The target was phosphoribosylglycinamide formyltransferase from Campylobacterales, possibly just one domain of it: MVVKKLAVLFSGSGSNLEAILQKLHGKVFGETKIEVVLTLSNKADAGGIAKAAKFGLQSVILNHKDFASREEFDAALVREIEKSGAELTVLAGFMRILTPVFTSRVRAINLHPSLLPLFKGAHA

The starting binder was a nanobody (VHH) of 115 residues: EVQLVESGGGLVQTGDSLRLSCAASGSLSGLLIVAWFRQAPGKQRELVARVIISGSADYADFAKVRFTISRDTAKQTVYLQMSSLRPEDTAVYYCAVQGILGDYWGQGTQVTVSS

A model of the two together, with the target as the first chain:
């Protein structure tokens, strides 16, 4: 049994976070158990915080406004993700544009619909 | 290994409808995003529609009116209902998954729309 550890980042109501928790968290798929080890919001008033709490997860809150730059905020995100042991990060309505400080160090999947999320091999 | 199995393609006439299906087979099917892409001869593969784990769907501009993506959550199957088909819809249609356990593509199903 291999455990795949996830981080989930969100900014708002957390409907995608809730779907991940309901359908994936603690579930076994073949020889792999999926486990959300971090939920994180850049907004203290995000509705997803209460949704995570229903699954026993206390969300980390990192307010981007407390940081002098986007790069410093992104470095703090990376530190929290690394501390959690997450192997994959899901951006589930996370409304911040991320810099190379984050994107060069964190493997992430973005659920946001607005810009063409590219699957590996989409332009074959 | 996870396999994606498309079905429902074929030869049809302008104005016809087709429904494509995409089902995951194997021991694992972590479904964050399921999408349909298409590739016409000599063109790049392009997004048609996608649906994410919450059930929310998004469409390319050419598909918004004529195509509907839907899912059967009990079967972990995603459908593409295509209506008012036109010759420019002729392409190989691919199902793709972006999930916790990896990214996977189906082998494709041919849709051919005759004049």

Residues are numbered sequentially along each chain, without an antibody numbering scheme. All structures and changes in binding described here were computed, and none was measured.

The site on the target included a helical stretch (Ser15, Asn16, Ala19, Ile20, Lys23, Leu24), largely nonpolar strand residues (among them Leu6, Ile34, Leu88, Val90 and Ile109), and a loop running from Leu111 through Pro113 to Phe119 and Lys120. In the starting model, the binder's CDR2 lay against the helix and the near end of the loop, while CDR1 and CDR3 reached the strands. Both of these CDRs also joined framework residues Phe37 and Trp105 around the target's Phe119. Each variant was made from the best design up to that point, called the parent, and compared with it.

## Variant 1: Leu32His

Leucine 32, in the binder's CDR1, was changed to histidine. The leucine had packed against the target's Ile20 and Ile109.

Introducing histidine was predicted to lower binding sharply, and the parent was kept. The complex could not be modelled with confidence, so there were no new contacts to interpret. A polar ring was probably a poor substitute between two isoleucines, which offered its nitrogens no hydrogen-bond partner.

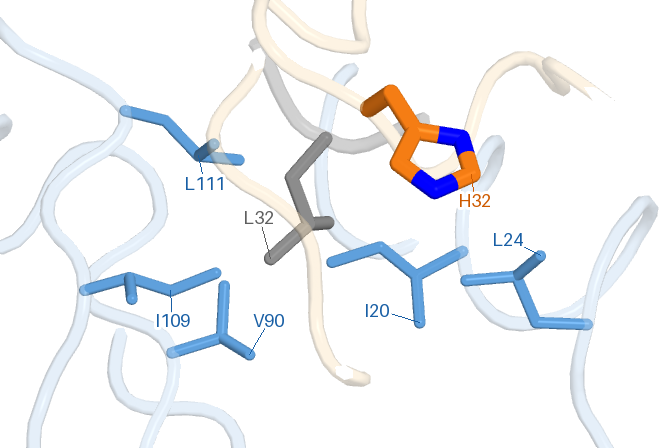
Leucine 32 to histidine near the target's Ile20 and Ile109, with the old side chain in gray, the new one in orange and target residues in blue. In every panel, a dashed line is a polar contact in that particular model; the text goes by what most predictions agree on, which may be fewer bonds.

## Variant 2: Leu32Asp

The same leucine 32, lying against the target's Ile20 and Ile109, was changed to aspartate.

Predicted affinity after this mutation stood far below that of the parent, which remained in place. Again no reliable pose emerged. Aspartate branches much as leucine does, but stripping water from a carboxylate to set it among hydrocarbon side chains is costly, and that was the likely difficulty.

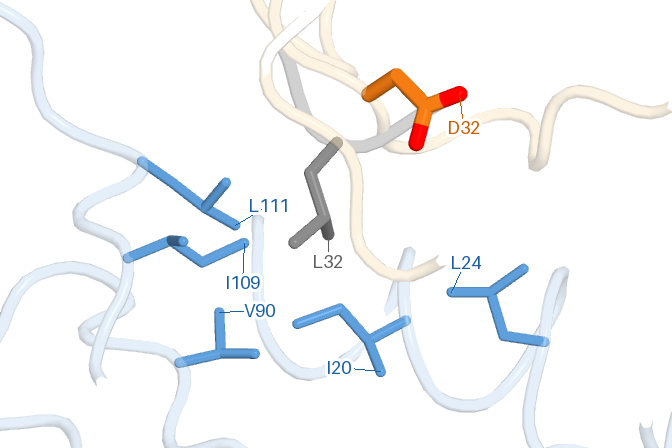
Leucine 32 to aspartate, with the target's Ile20, Leu24, Val90, Ile109 and Leu111.

## Variant 3: Leu32Trp and Ala35Gly

Two CDR1 mutations came together: leucine 32 to tryptophan and alanine 35 to glycine. The leucine had touched the target's Ile20 and Ile109, and the alanine its Phe119.

If the binder took on both, its engagement with the target was expected to be severely impaired, so neither was kept. The binding pose was too uncertain to read. Tryptophan may have been too bulky, while glycine may have removed packing and loosened the backbone, but their effects could not be separated.

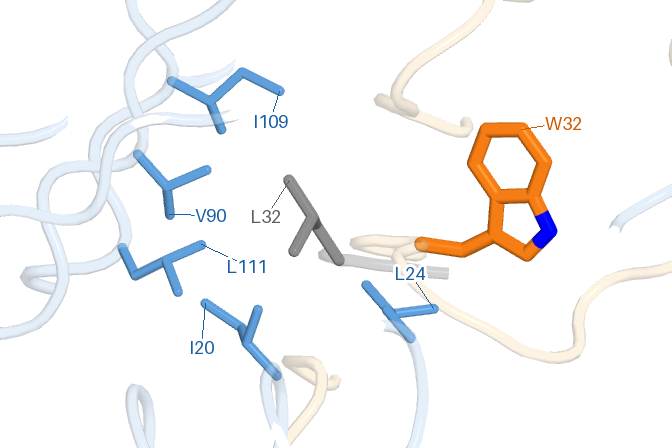
Leucine 32 to tryptophan beside the target's Ile20, Val90, Ile109 and Leu111.

## Variant 4: Asp58Pro

In the binder's CDR2, aspartate 58 was changed to proline. The aspartate had rested on the target's Pro113.

Introducing proline was predicted to lower binding, and the mutation was dropped. The new residue still packed on Pro113, but the binder's Arg50 moved its hydrogen bond from the backbone of the target's Leu111 to that of Pro113. Proline restricts the backbone and lacks an amide hydrogen, so it may have disturbed the local structure, though the contacts alone did not explain the loss.

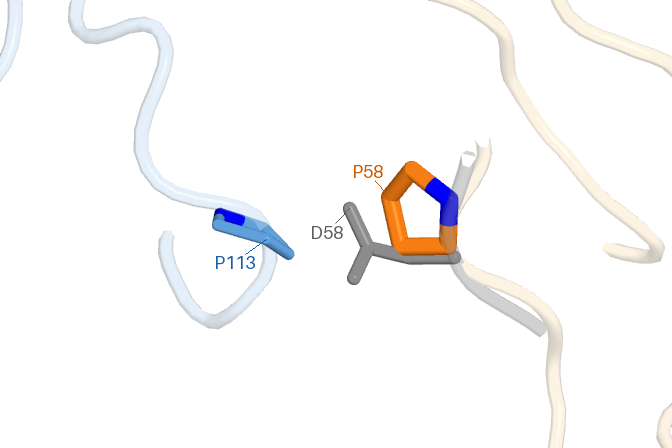
Aspartate 58 to proline next to the target's Pro113.

## Variant 5: Ile100Leu

Isoleucine 100, in the binder's CDR3, was changed to leucine. It had packed against the target's Lys4, Leu6, Leu24, Ile34 and Leu88.

Computed affinity after the swap stood below that of the parent, and isoleucine stayed. Leucine kept Leu6, Leu24 and Ile34 but lost Lys4 and Leu88. The two side chains are isomers of similar hydrophobicity, so shape was the likely cause: isoleucine, which branches closer to the backbone, seemed to fill this patch more completely.

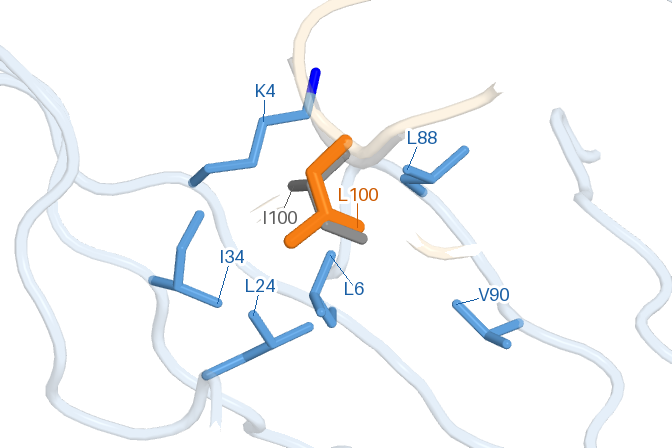
Isoleucine 100 to leucine among the target's Lys4, Leu6, Leu24, Ile34 and Leu88.

## Variant 6: Leu101Ser

The next CDR3 residue, leucine 101, was changed to serine. The leucine had leaned on the target's Thr32.

With serine in place, engagement with the target was expected to be roughly preserved, and the parent was retained. Serine made no consistent contact with the target. This suggested that the packing on Thr32 contributed little.

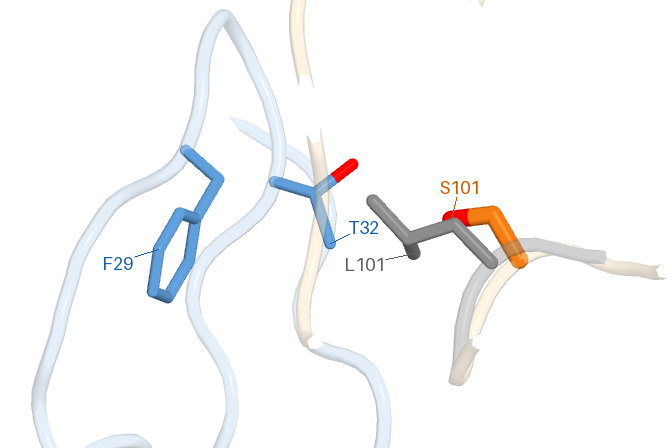
Leucine 101 to serine near the target's Phe29 and Thr32.

## Variant 7: Gln98Lys

Glutamine 98, also in CDR3, was changed to lysine. The glutamine had packed on the target's Ile109 and Phe119.

Introducing lysine was predicted to raise binding, and this variant became the parent. Lysine kept that packing and added a hydrogen bond to the backbone of the target's Leu118. Elsewhere, the binder's Arg45 left the target's Ala122, Asp58 left Pro113, and Arg50 lost its hydrogen bond to Leu111. Lysine plausibly suited the spot because its long hydrocarbon stem could lie along nonpolar residues while its amine reached a polar backbone.

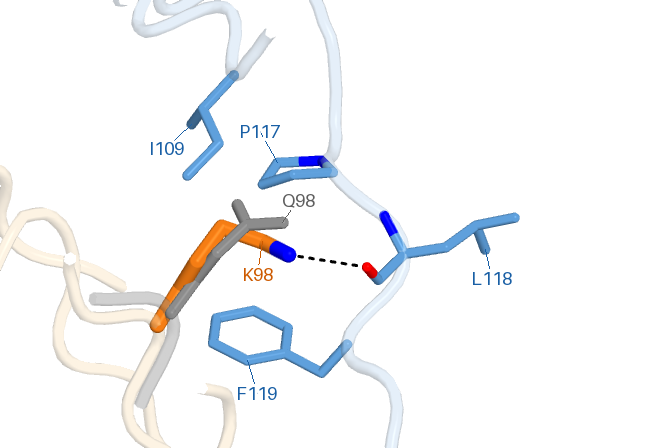
Glutamine 98 to lysine with the target's Ile109, Leu118 and Phe119.

## Variant 8: Leu32Phe

Leucine 32 in CDR1 was changed to phenylalanine. In the current parent, the leucine packed on the target's Ile109.

Predicted affinity after the mutation stood below that of the parent, so it was not carried forward. The ring reached the target's Leu24, Leu88 and Val90 as well as Ile109, but the binder's Ile100 lost Leu88 and its Leu101 lost Thr32. Phenylalanine may have crowded CDR3 out of space the two loops shared. Taken with the earlier variants here, this pointed to a need for a side chain that was both nonpolar and moderate in size.

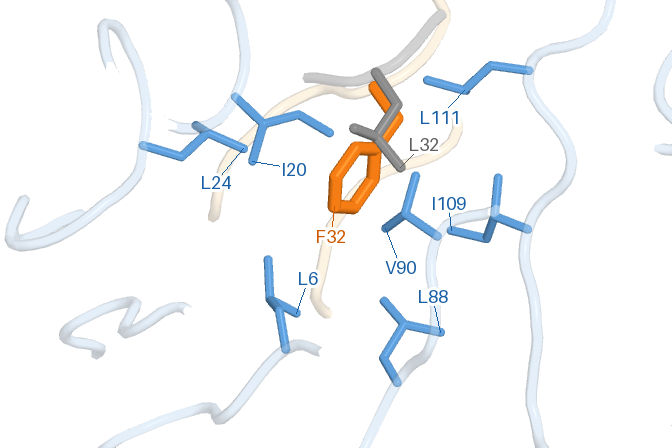
Leucine 32 to phenylalanine among the target's Leu24, Leu88, Val90 and Ile109.

## Variant 9: Leu28Phe

Leucine 28, further out in CDR1, was changed to phenylalanine. It had only grazed the target's Phe29.

If the binder took on this mutation, its engagement was expected to stay about the same, and the parent was left unchanged. The ring found no lasting contact. The binder's Asp58 regained the target's Pro113, while Ile100 lost Lys4. Position 28 was probably too peripheral for the extra bulk to matter.

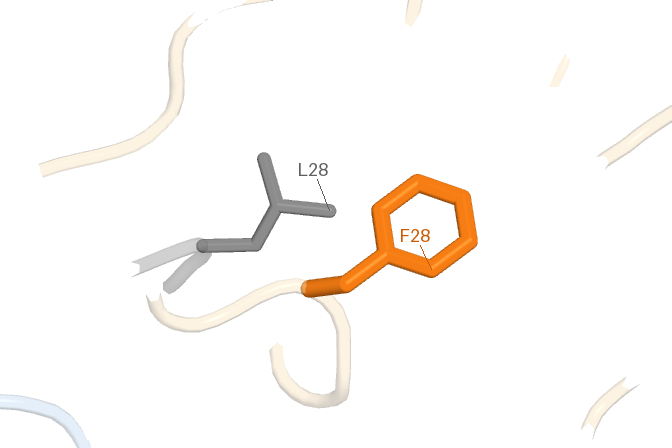
Leucine 28 to phenylalanine, with no target residue near enough to be drawn.

## Variant 10: Ile52Leu

In CDR2, isoleucine 52 was changed to leucine. The isoleucine had made only glancing contact with the target's Asn16 and Leu111.

Introducing leucine was predicted to raise binding, and the variant became the parent, carrying Lys98 with it. Leucine touched the same residues just as lightly, but the binder's Ser54 now packed on the target's Ser15. The benefit may therefore have been indirect, with the change in branching letting CDR2 settle better against the helix.

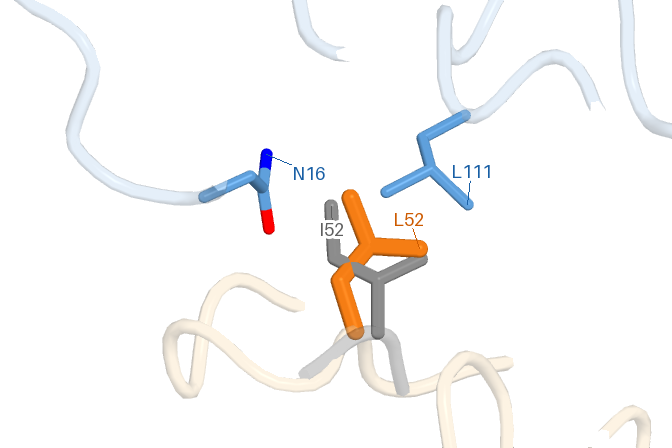
Isoleucine 52 to leucine near the target's Asn16 and Leu111.

## Variant 11: Leu52Tyr

The new leucine 52, which brushed the target's Asn16 and Leu111, was changed to tyrosine.

Modelled affinity after this mutation stood about level with that of the parent, and leucine was retained. Tyrosine packed on Leu111. There was apparently room for a ring here, but the added contact brought no net predicted benefit.

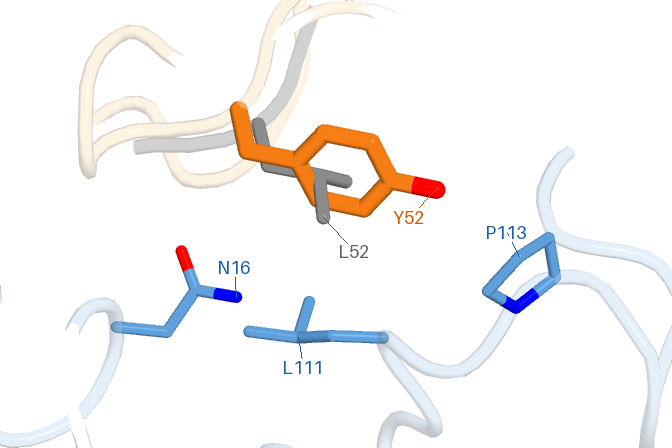
Leucine 52 to tyrosine with the target's Asn16, Leu111 and Pro113.

## Variant 12: Ile53Asn

Isoleucine 53 in CDR2 was changed to asparagine. It had packed on Ala19, Ile20, Lys23 and Leu24 of the target helix, and its backbone had formed a hydrogen bond with Lys23.

With asparagine there, engagement was expected to be badly impaired, and the mutation was discarded. No dependable model of the complex was obtained. Asparagine could in principle have made the same backbone bond, so the likelier cause was the loss of a hydrophobic side chain against the nonpolar face of the helix.

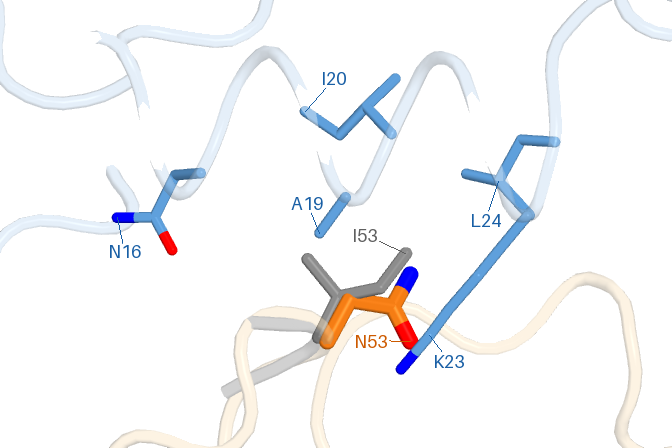
Isoleucine 53 to asparagine against the target's Ala19, Ile20, Lys23 and Leu24.

## Variant 13: Leu31Phe and Ser54Asp

Leucine 31 in CDR1 was changed to phenylalanine, and serine 54 in CDR2 to aspartate. The leucine had scarcely reached the target's Leu24. The serine had packed on the target's Ser15 and Asn16, and bonded to Asn16 through both its side chain and its backbone.

Introducing the pair was predicted to raise binding, and both were carried into the new parent. Phe31 had no persistent target contact, while Asp54 kept the serine's interactions and added a hydrogen bond to Ser15. A carboxylate is a good acceptor for such polar groups, but neither mutation was tried alone, so the gain could not be assigned to either. The binder's Lys98 lost its bond to the target's Leu118, suggesting that this bond was dispensable.

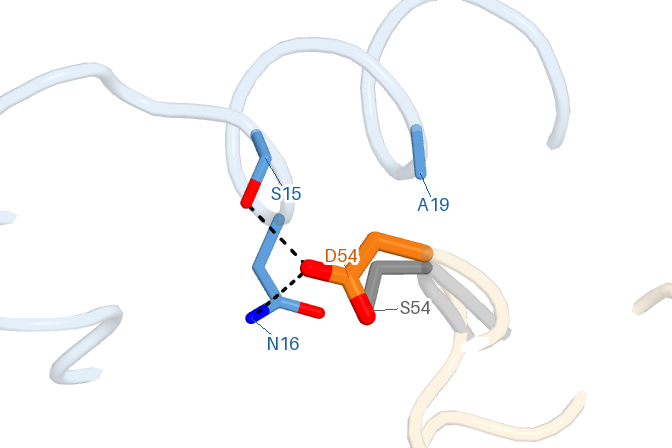
Serine 54 to aspartate beside the target's Ser15, Asn16 and Ala19.

## Variant 14: Ile53Ser

Isoleucine 53 was changed to serine. In this parent it packed on the target's Asn16, Ala19, Ile20, Lys23 and Leu24, with its backbone still bonded to Lys23.

Predicted affinity after the mutation stood far below that of the parent, which was kept. The binder's placement could not be established with confidence. Serine, like asparagine, is smaller and more polar than isoleucine, which strengthened the inference that this position served as a hydrophobic anchor.

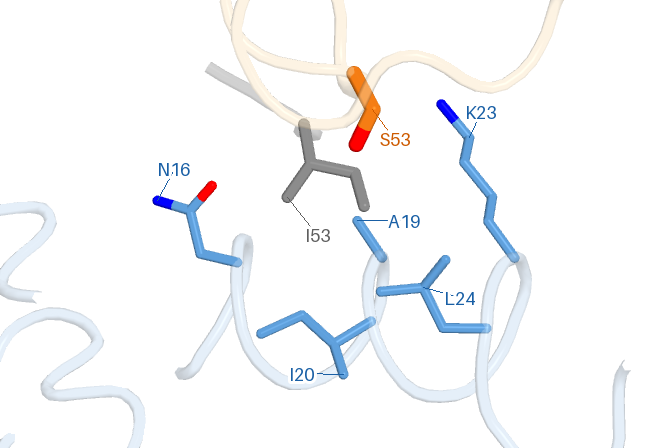
Isoleucine 53 to serine, laid onto the parent's pose, with the target's Asn16, Ala19, Ile20, Lys23 and Leu24.

## Variant 15: Leu52Pro

Leucine 52 in CDR2, which by now packed on the target's Asn16, was changed to proline.

If the binder took on proline here, its engagement was expected to be impaired, so leucine stayed. Proline only skimmed Asn16, and the binder's Ile100 regained the target's Lys4. Leucine and tyrosine had fared alike, whereas isoleucine and proline did less well. Bulk or constraint close to the backbone may thus have hindered the placement of the adjoining Ile53 and residue 54.

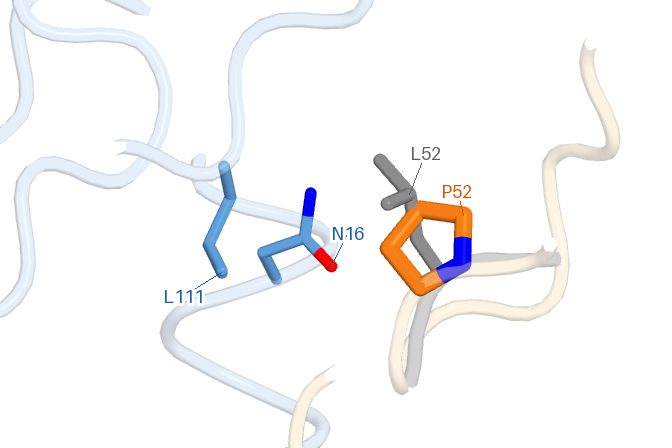
Leucine 52 to proline near the target's Asn16 and Leu111.

## Variant 16: Leu101Asn

Leucine 101 in CDR3, still resting on the target's Thr32, was changed to asparagine.

Introducing asparagine was predicted to lower binding greatly, and it was not adopted. The binder shifted to a different pose, in which Asn101 made only faint contact with the target's Arg107. Neither polarity nor the loss of Thr32 was a sufficient explanation, since serine had been tolerated in an earlier parent. The contacts left the cause unresolved.

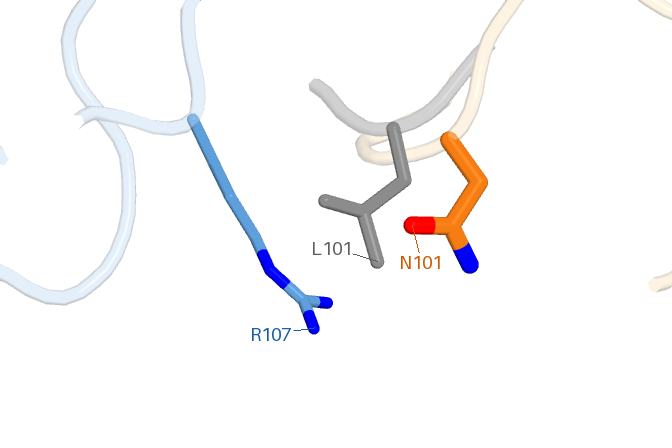
Leucine 101 to asparagine, with the parent laid onto the variant's pose and the target's Arg107 drawn.

## Variant 17: Ala35Ile and Lys98Tyr

Alanine 35 in CDR1 was changed to isoleucine, and lysine 98 in CDR3 to tyrosine. The alanine had lightly touched the target's Phe119, and the lysine had packed on Ile109 and Phe119.

Computed affinity after these mutations stood below that of the parent, and both were dropped. Neither new residue held a steady contact with the target. The binder's Leu32 gained the target's Val90, Ile100 gained Lys4 and Leu101 gained Phe29, evidently without making up the difference. Added bulk may have spoiled the fit around Phe119, though either mutation could have been responsible.

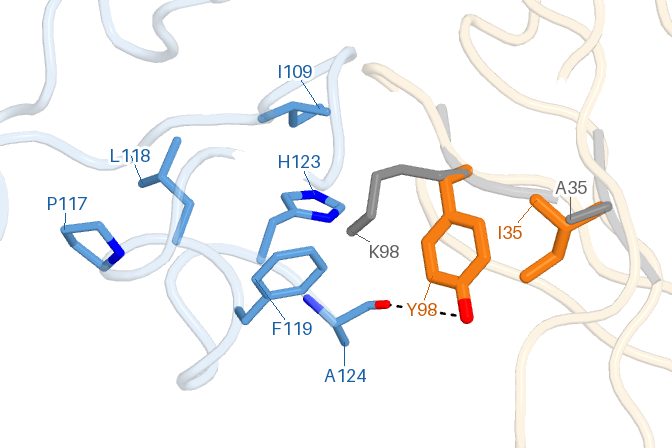
Lysine 98 to tyrosine and alanine 35 to isoleucine, with the target's Ile109, Leu118 and Phe119.

## Variant 18: Leu101Val and Asp103Glu

Within CDR3, leucine 101 was changed to valine and aspartate 103 to glutamate. The leucine had packed on the target's Thr32, and the aspartate had been in marginal contact with Phe119 and Lys120.

With both mutations, engagement was expected to be impaired, and the parent was retained. Valine made no regular target contact, while the longer glutamate packed on Phe119. Losing Thr32 had cost little with serine, so a change in the shape of CDR3 or an acid closer to the aromatic ring may have mattered more. The pairing left this open.

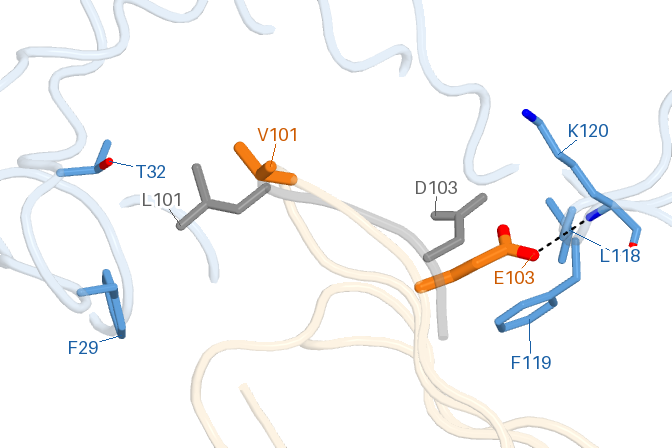
Aspartate 103 to glutamate and leucine 101 to valine, with the target's Thr32, Phe119 and Lys120.

## Variant 19: Ile33Leu and Arg50Thr

Isoleucine 33 in CDR1 was changed to leucine, and arginine 50 in CDR2 to threonine. The isoleucine had packed on the target's Leu111 and Phe119, and the arginine on Pro113.

Introducing the two was predicted to lower binding steeply, and neither was kept. No trustworthy pose was found. Both residues had faced the same target loop, so reshaping one and shortening the other may have undermined its support, but their separate contributions remained unknown.

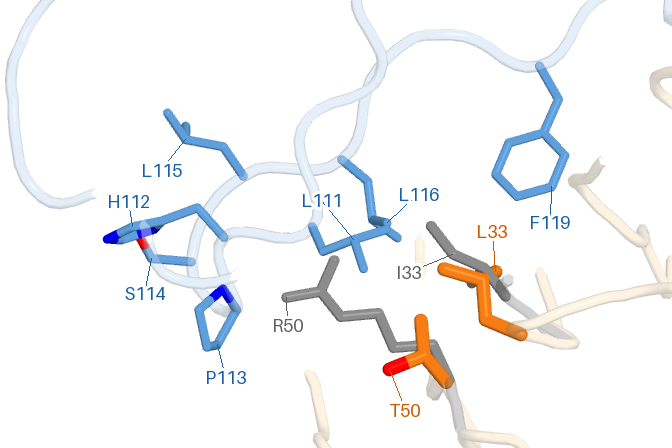
Arginine 50 to threonine and isoleucine 33 to leucine, laid onto the parent's pose, with the target's Leu111, Pro113 and Phe119.

## The resulting design

The best design overall was variant 13: EVQLVESGGGLVQTGDSLRLSCAASGSLSGFLIVAWFRQAPGKQRELVARVLIDGSADYADFAKVRFTISRDTAKQTVYLQMSSLRPEDTAVYYCAVKGILGDYWGQGTQVTVSS

It differed from the start by leucine 31 to phenylalanine, isoleucine 52 to leucine, serine 54 to aspartate and glutamine 98 to lysine. Its predicted binding was far better than that of the starting nanobody, and its interface was modelled with confidence.

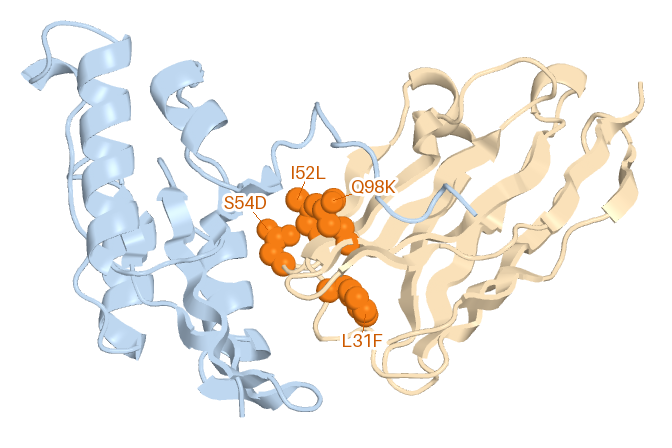
The whole final complex, with the target in pale blue, the binder in pale orange and the side chains that differ from the start as orange spheres.

## What the predictions favored

The predictions favored a binder anchored by well-fitted aliphatic side chains: Leu32 against the target's Ile20, Ile109 and Leu111, Ile53 on the helix from Asn16 to Leu24, and Ile100 against Leu6, Ile34 and Leu88. Around the target's Phe119, the best design kept a largely nonpolar surround of Ile33, Phe37, Ala96 and Trp105, although none of these was varied alone. Its Arg50 lay on the target's Pro113.

Beside this core, the predictions favored the long, flexible lysine at binder position 98, and leucine or tyrosine at 52. Aspartate at 54 offered hydrogen bonds to the target's Ser15 and Asn16, but it was favored only in combination with Phe31. Peripheral position 28 accepted a ring with no predicted gain.

The predictions argued against polar residues at binder positions 32 and 53, rings at 32, leucine at 100, proline at 52 or 58, and asparagine at 101. They also disfavored the paired mutations tried at 35 and 98, at 33 and 50, and at 101 and 103. Extra contacts alone did not ensure better predicted binding, and a side chain seemed to serve best when it fitted its own patch without displacing its neighbors.